User: How does a nanobody grip a patch where greasy and aromatic side chains sit among charged ones? My target is the large ribosomal subunit protein eL22 from Hamiltosporidium.

Target: MSTIAAPKPLNNYEVDCSNLVKDNLLSVSEFLEFMQANMKINRKTNNLTENISLSTSGASLKIENISGVRVNKRYIKYLSNKFLYQKQLRDWVRVVSGGKECYKMEYFNVEKGKDE

Starting nanobody: QVQLQESGGGLVQAGGSLRLSCAASGTTLSTAAVGWYRQAPGKQREWVAGIIKSGTRVYADFVKGRFTISRDNAKNTVFLQMNSLKPEDTAVYYCNRFDYSDNGNSFPWGKGTQVTVSS

Predicted starting complex, target first:
């Protein structure tokens, strides 16, 4: 007889890095390692695997909520920008909304010209 | 061994122009992102402009159309054309490259090239 309540993964997130991966500016696997080392659940970094599953899918980082703990979308943006800063990319790239529960990395202040 | 060398700096009067060069040996710049940075005395290094693999060019807000980054693949060189120079552009200018297909290597900062703009 199970006493376990059904999982309540209220907030799953994705960070789409495709623009940067295509241009060899970012490794999604390195981004995943950064998130594993820096994401805090209840102010602790080493209890992540009980609460959050991190994985890559193509050029995206997937953040799956296992336990239903609260993880704000803004916290994902904060960590993404922190990673970009450490990689000296923060001035090149902004983390913008990519839709519901999704962020996308896009270049900032692009010179307008003909796309060839 | 991969090396980047900045050149083209000098003394110029306000309103003048300079063209900086970032030449590479031991690597191909066309497969990498290259950024220009500058550091004035007593200030932190700040990003100026970048050119990425696709040829897309990105600029800091303070550039306001005065600087143009470009790449000559035949010479394995990235340039920064600086026009309408102002005394506040006085700094040592550096380039650096990023290419995560080379295991994310970044190189130590070089000596840079001094740009001095007199009023």
């Amino acid at each position: 007889m199970s006493t376990i309540a059904a999982p309540k993964p209220l907030n799953n997130y994705e960070v789409d890095c495709s623009n940067l991966v295509k241009d060899n500016l970012l490794s999604v696997s390195e981004f995943l390692e950064f998130m594993q080392a820096n994401m805090k659940i209840n102010r602790k970094t080493n209890n992540l695997t009980e609460n959050i599953s991190l994985s890559t899918s193509g050029a995206s980082l997937k953040i799956e909520n296992i336990s239903g703990v609260r993880v704000n979308k803004r916290y994902i943006k904060y960590l993404s920008n922190k990673f970009l800063y450490q990689k000296q990319l923060r001035d090149w790239v902004r983390v913008v909304s990519g839709g519901k529960e999704c962020y996308k990395m896009e270049y900032f202040n692009v010179e307008k010209g003909k796309d060839e | 061994q991969v090396q980047l060398q900045e050149s083209g700096g000098g003394l110029v009067q306000a309103g003048g122009s300079l063209r900086l060069s970032c030449a590479a040996s031991g690597t191909t710049l066309s497969t990498a992102a290259v950024g220009w940075y500058r550091q004035a005395p007593g200030k932190q290094r700040e990003w100026v402009a970048g050119i990425i693999k696709s040829g897309t060019r990105v600029y800091a807000d303070f550039v306001k159309g005065r600087f143009t980054i470009s790449r000559d693949n035949a010479k394995n060189t990235v340039f920064l054309q600086m026009n309408s120079l102002k005394p506040e552009d006085t700094a040592v200018y550096y380039c650096n490259r990023f290419d995560y297909s080379d295991n994310g290597n970044s190189f130590p900062w070089g000596k840079g090239t001094q740009v001095t703009v007199s009023s």

Reply: It has to cover the greasy parts while leaving polar groups with partners or water. All structures and binding effects here are computed estimates, not measurements. Numbering runs sequentially along each chain, without an antibody scheme.

Initially, binder A33, W47, I52 and F98 surround target W92. CDR2 reaches target D23 and the stretch from Y107 to E111, while CDR3 lies along target N24 to S27.

User: Before I order I52N, Y100A and S101T together, do they hurt binding?

Reply: No, they are predicted to be essentially neutral, so the starting design stays. In CDR2, N52 gives up contact with target W92 but hydrogen-bonds to D23 and Y107. In CDR3, A100 keeps the backbone hydrogen bond to target N24 with less packing, and T101 still only grazes N24. Gains and losses may cancel.

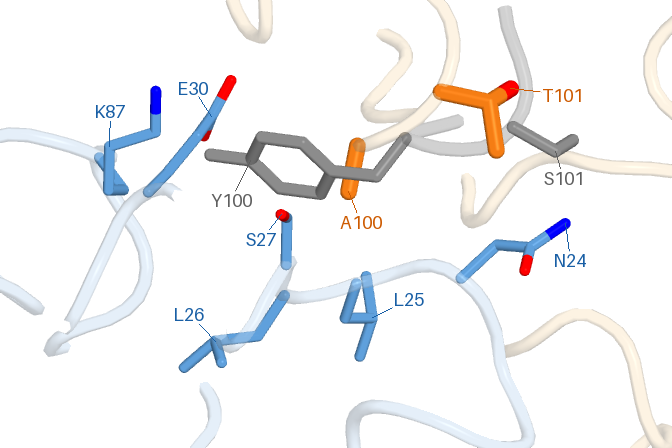
Y100A and S101T near target N24 to S27, with old side chains gray, new ones orange and target residues blue. In every panel, a dashed line is a polar contact in that particular model; the discussion ignores those that don't recur across predictions.

User: Does V34F with Y100K and S101D reduce binding?

Reply: Yes, predicted binding falls. No reliable pose emerges, so the new contacts are unknown. V34 in CDR1 only brushed target W92, and phenylalanine might crowd the nanobody's core. Two new charges in CDR3 could also be responsible.

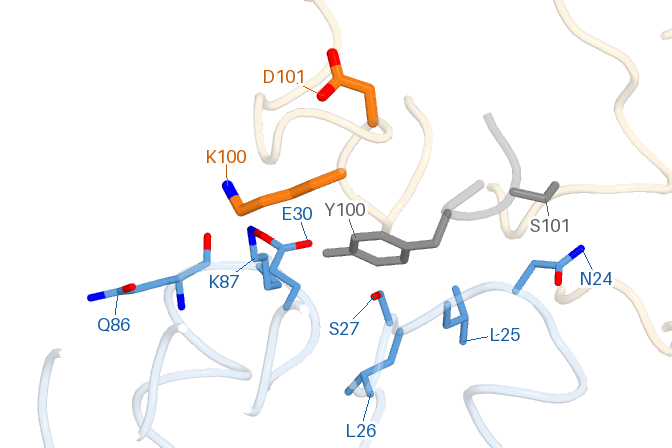
Y100K and S101D overlaid on the earlier pose, near target N24 to S27 and K87.

User: Do I52Y, Y59N and Y100H compromise recognition?

Reply: Yes, severely, in the prediction, and the placement is uncertain. All three replace residues with established contacts: I52 on target D23, W92 and Y107, Y59 on N109 and E111, and Y100 on the N24 loop. The blame can't be divided.

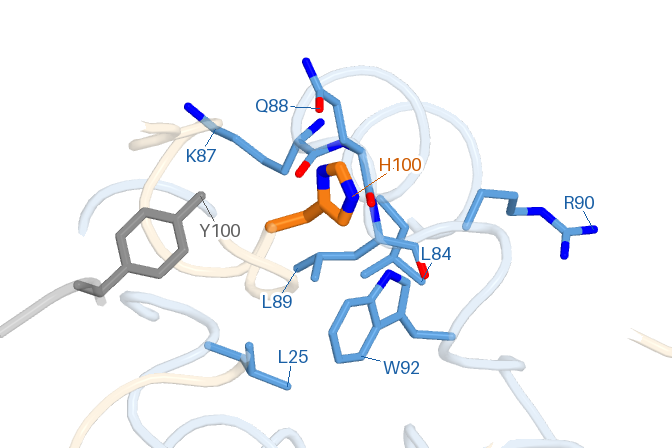
Y100H overlaid on the earlier pose, near target L25, K87, L89 and W92.

User: With T31V, Y59F and S101R, is binding tighter or looser than for the best design so far?

Reply: Neither; it is predicted to bind about as well. F59 loses the hydrogen bond to target E111 but keeps its packing there and its backbone bond to N109, suggesting the hydroxyl is dispensable. V31 in CDR1 and R101 merely skim target N24.

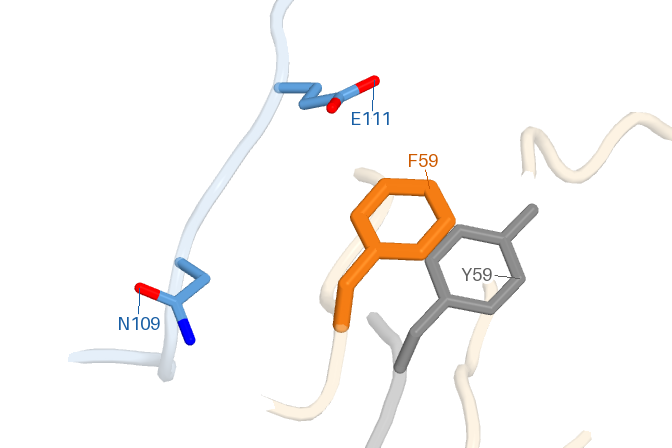
Y59F beside target N109 and E111.

User: Before V58I goes on the order sheet, does it hurt?

Reply: No, the predicted effect is about neutral. The longer CDR2 side chain keeps target Y107 and reaches F108. Binder F98 also picks up target L89, while binder Y59 slips off E111. The swap fits but isn't kept.

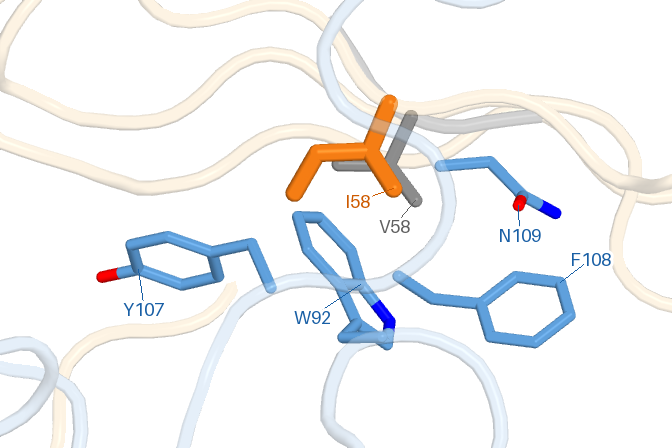
V58I among target W92, Y107 and F108.

User: Does I52F reduce binding?

Reply: No, modelled binding holds. The ring keeps target D23, W92 and Y107 and adds L25, and binder S54's backbone bonds to D23. Possibly offsetting that, binder A33 loses target W92, Y59 its bond to N109, and F98 its contact with Q88.

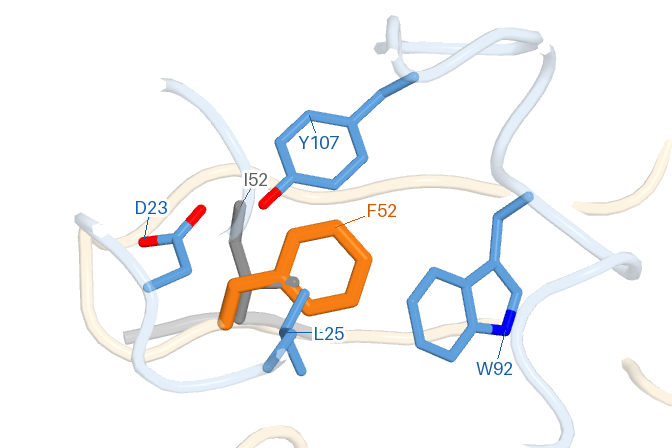
I52F among target D23, L25, W92 and Y107.

User: Does G50Y compromise recognition?

Reply: No, predicted recognition is about the same. This CDR2 glycine hardly reached target W92, whereas tyrosine rests against it, so there seems to be room for a ring. Binder F98 trades target Q88 for L25, and Y100 trades packing on N24 for E30.

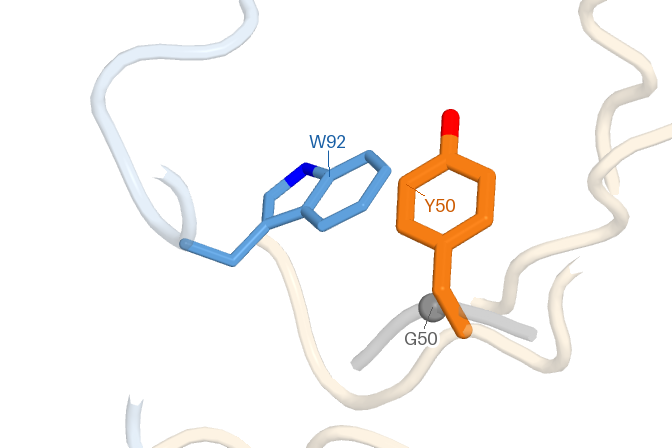
G50Y beside target W92.

User: Does G35A with I52Y and S54N bind more tightly or more loosely?

Reply: Much more loosely, by prediction, with no dependable pose. G35 in CDR1 lay at the edge of target W92, and S54 at the edge of D23. I52Y recurs from another poor variant. Since phenylalanine is tolerated, the extra hydroxyl may fit badly, but these combined swaps can't establish that.

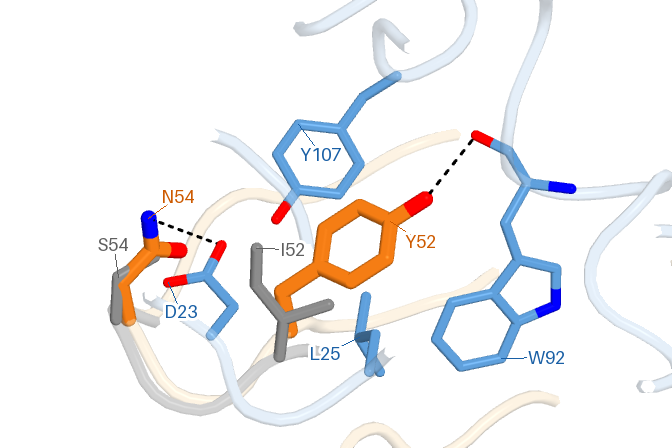
I52Y and S54N near target D23, L25, W92 and Y107.

User: Before I order I52N, S54K and R57K, do they hurt binding?

Reply: Yes, predicted binding suffers, and the pose is unresolved. N52 was tolerated in other company, which casts suspicion on the lysines. R57 formed a salt bridge with target E111, and lysine keeps the charge but may not match the geometry. K54 may not suit the space by target D23.

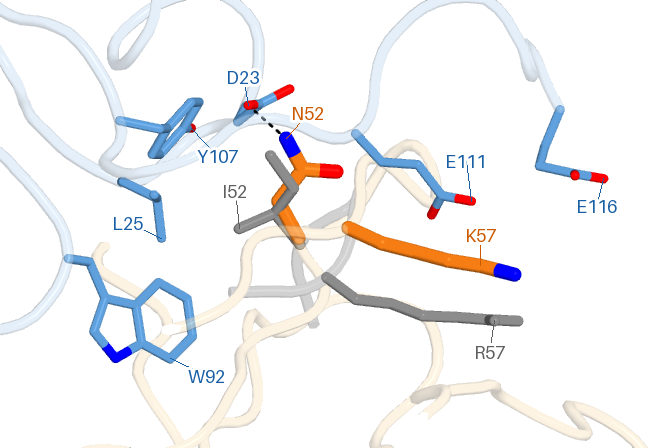
R57K and I52N near target D23, W92, Y107 and E111.

User: Does Y100P reduce binding?

Reply: No, it increases predicted binding, making this the best design so far. Proline gives up the backbone bond to target N24 and most of tyrosine's packing, but keeps L25, and its backbone bonds to target K87. Binder F98 gains target L25 and L89. Proline's rigidity may hold CDR3 in a shape that suits those leucines.

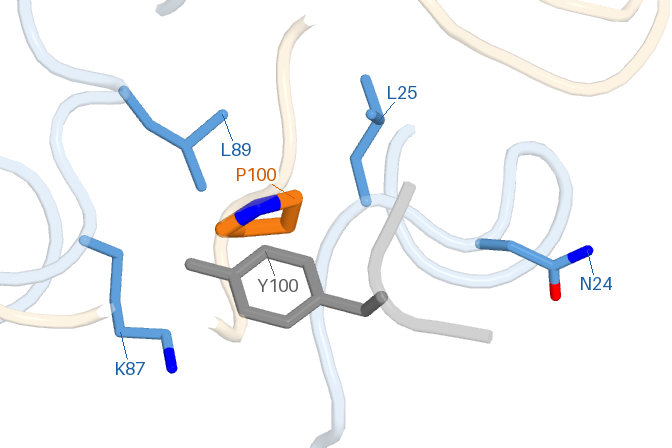
Y100P near target N24, L25, K87 and L89, with the old binder overlaid on the new pose.

User: On that P100 design, does D102L compromise recognition?

Reply: No, computed recognition is essentially unaffected, and D102 stays. Neither side chain makes lasting contact with the target, so this CDR3 position probably offers leucine nothing to cover.

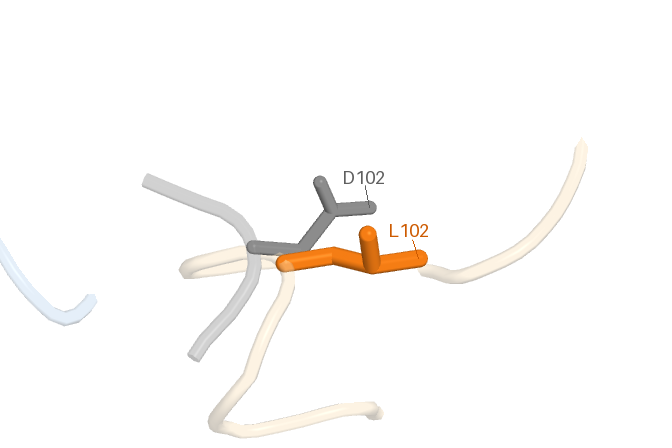
D102L, with no target residue close enough to draw.

User: Do I52Y, Y59W and F98L make binding tighter or looser?

Reply: Far looser, the prediction says, without a trustworthy pose. F98 covered target L25, Q88, L89 and W92, which leucine may do less well. Tryptophan could upset Y59's bonds to target N109 and E111. Y52 is again a suspect, though never tested alone.

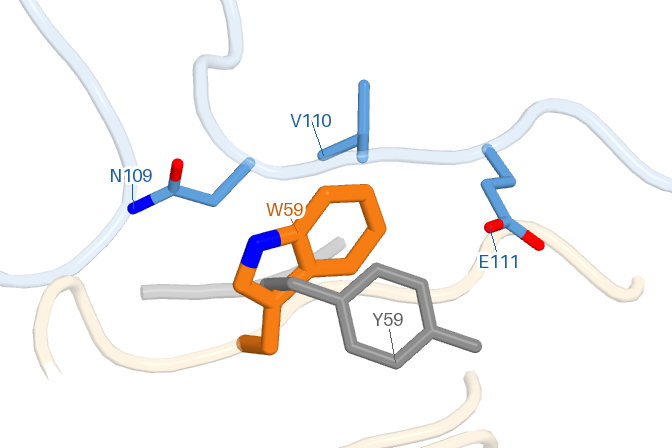
Y59W beside target N109, V110 and E111.

User: Before I order G50E, does it hurt binding?

Reply: Yes, predicted binding suffers badly, and no convincing pose remains. G50 sits just off target W92. The larger tyrosine was accommodated in an earlier round, so the likely problem is charge: a carboxylate buried beside that ring would lose its water without a good replacement.

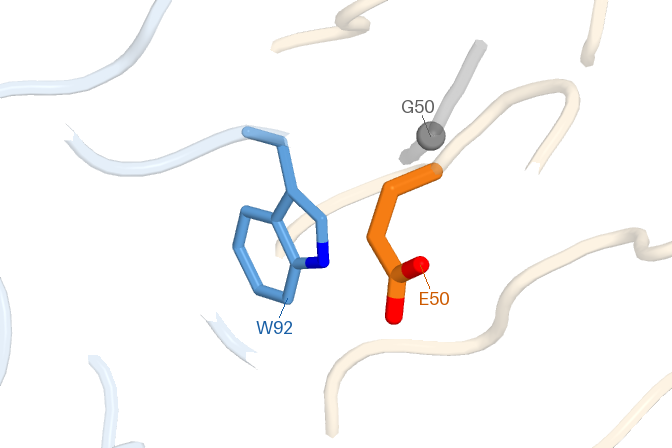
G50E beside target W92.

User: Does G104M reduce binding?

Reply: Yes, it is predicted to. This CDR3 glycine lightly touched target Q88, and methionine finds no stable contact, although framework Y37 gains a hydrogen bond to target W92. The contacts don't explain the loss well; perhaps the loop needs glycine's flexibility.

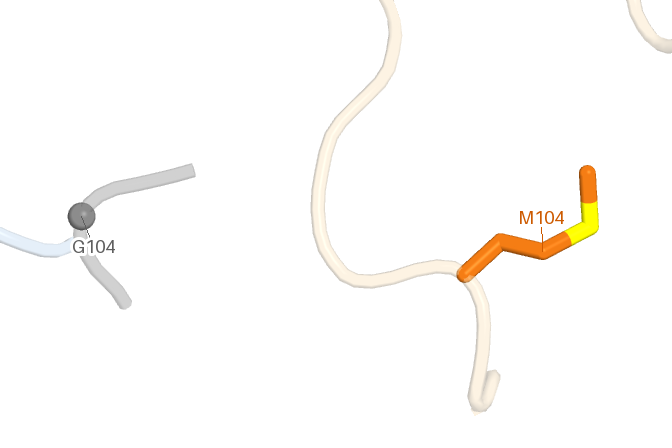
G104M with the old binder overlaid on the new pose and no target residue close enough to draw.

User: Do I52T, F98H and F107G compromise recognition?

Reply: No, predicted recognition improves, and all three carry forward. T52 lets go of target L25 but keeps W92 and Y107 and hydrogen-bonds to D23, as threonine's methyl and hydroxyl allow. H98 keeps target L25 and L89, loses Q88 and W92, and bonds to K87's backbone.

Binder position 107, in CDR3, has no steady contact either way. Elsewhere, binder A33 gains target L25, while K53 and S54 engage D23. Better polar pairing may explain the gain, but no single swap can claim it.

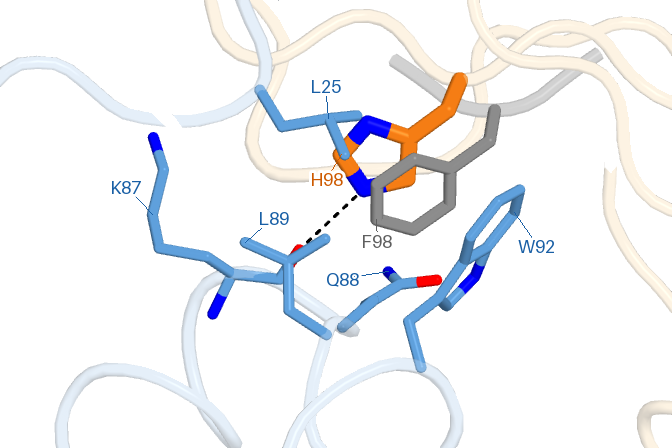
F98H among target L25, K87, Q88, L89 and W92.

User: Does adding K53S, V58I and S106L make binding tighter or looser?

Reply: Tighter, as predicted, so this becomes the best design so far. S53 hydrogen-bonds to target D23, where lysine only leaned on it. I58 adds target W92 to Y107 and F108, and L106 in CDR3 newly meets target Q88.

The pose shifts: binder H98 now touches target W92, N103 and N105 take over bonding to K87 from H98 and P100, and Y59 loses its bond to E111. V58I alone was neutral earlier, so the benefit may come from its companions or the changed setting.

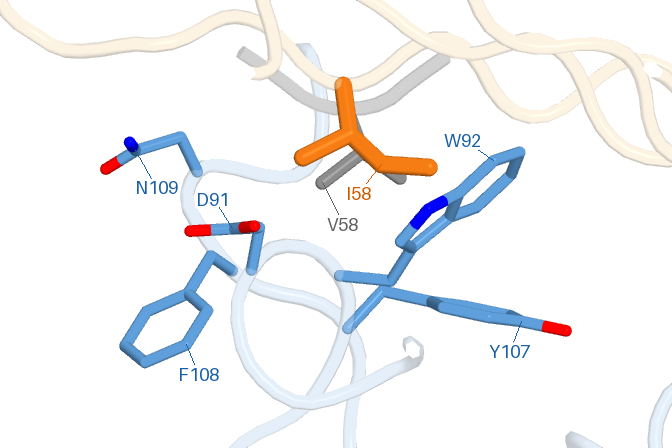
V58I among target W92, Y107 and F108.

User: Before I order S54H, G104M and N105Y, do they hurt binding?

Reply: Yes, predicted binding drops sharply, despite added contacts. H54 bonds to target D23 and K22's backbone, M104 meets L25 and L26, and Y105 meets Q86 and K87. However, the bonds from binder 54's backbone and S53 to D23 disappear, as does 105's bond to K87, and T52 leaves W92. Bulk may be displacing well-matched contacts, and G104M was already unfavorable alone.

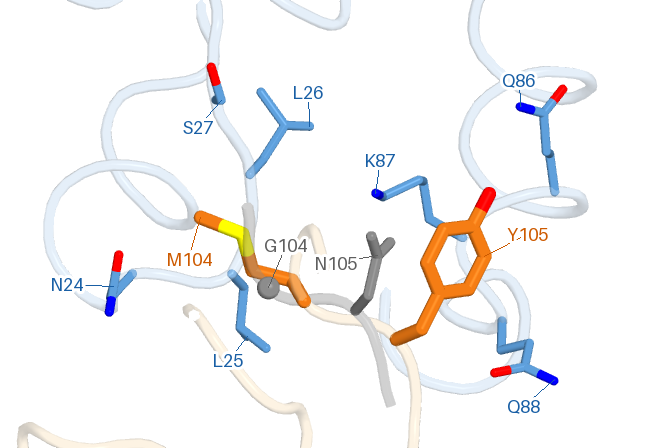
G104M and N105Y near target L25, L26, Q86 and K87.

User: Which design comes out best overall?

Reply: The one carrying I52T, K53S, V58I, F98H, Y100P, S106L and F107G. It is predicted to bind far better than the start, with a confidently modelled interface.

Final nanobody: QVQLQESGGGLVQAGGSLRLSCAASGTTLSTAAVGWYRQAPGKQREWVAGITSSGTRIYADFVKGRFTISRDNAKNTVFLQMNSLKPEDTAVYYCNRHDPSDNGNLGPWGKGTQVTVSS

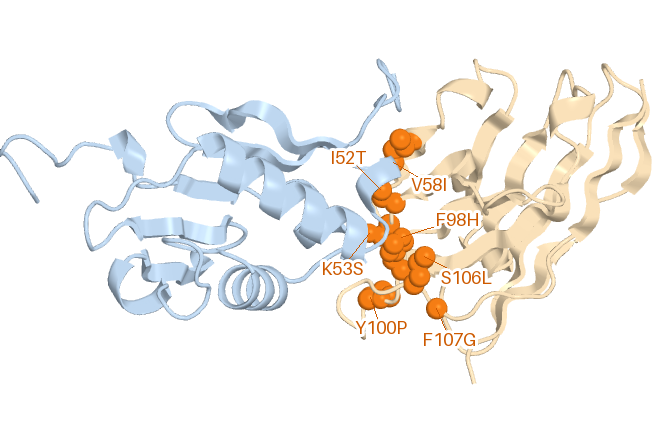
The final complex, with the target pale blue, the binder pale orange and changed side chains as orange spheres.

User: So what does this target want from a binder?

Reply: The predictions favor uncharged packing around target W92, supplied by binder A33, W47, T52, I58 and H98. I58 extends that cover to target Y107 and F108, and H98 to L25 and L89. Around it, they favor small polar partners: binder T52, S53 and S54 for target D23, N103 and N105 for K87, and D61 for N109. In CDR3 they favor proline at 100, the only swap that improves predicted binding alone, and the best design also sets L106 against target Q88.

They argue against glutamate at binder 50 and methionine in place of G104. Less certainly, they disfavor tyrosine at 52 and larger residues at 54, which appear only in combinations. Extra contacts alone don't ensure better predicted binding.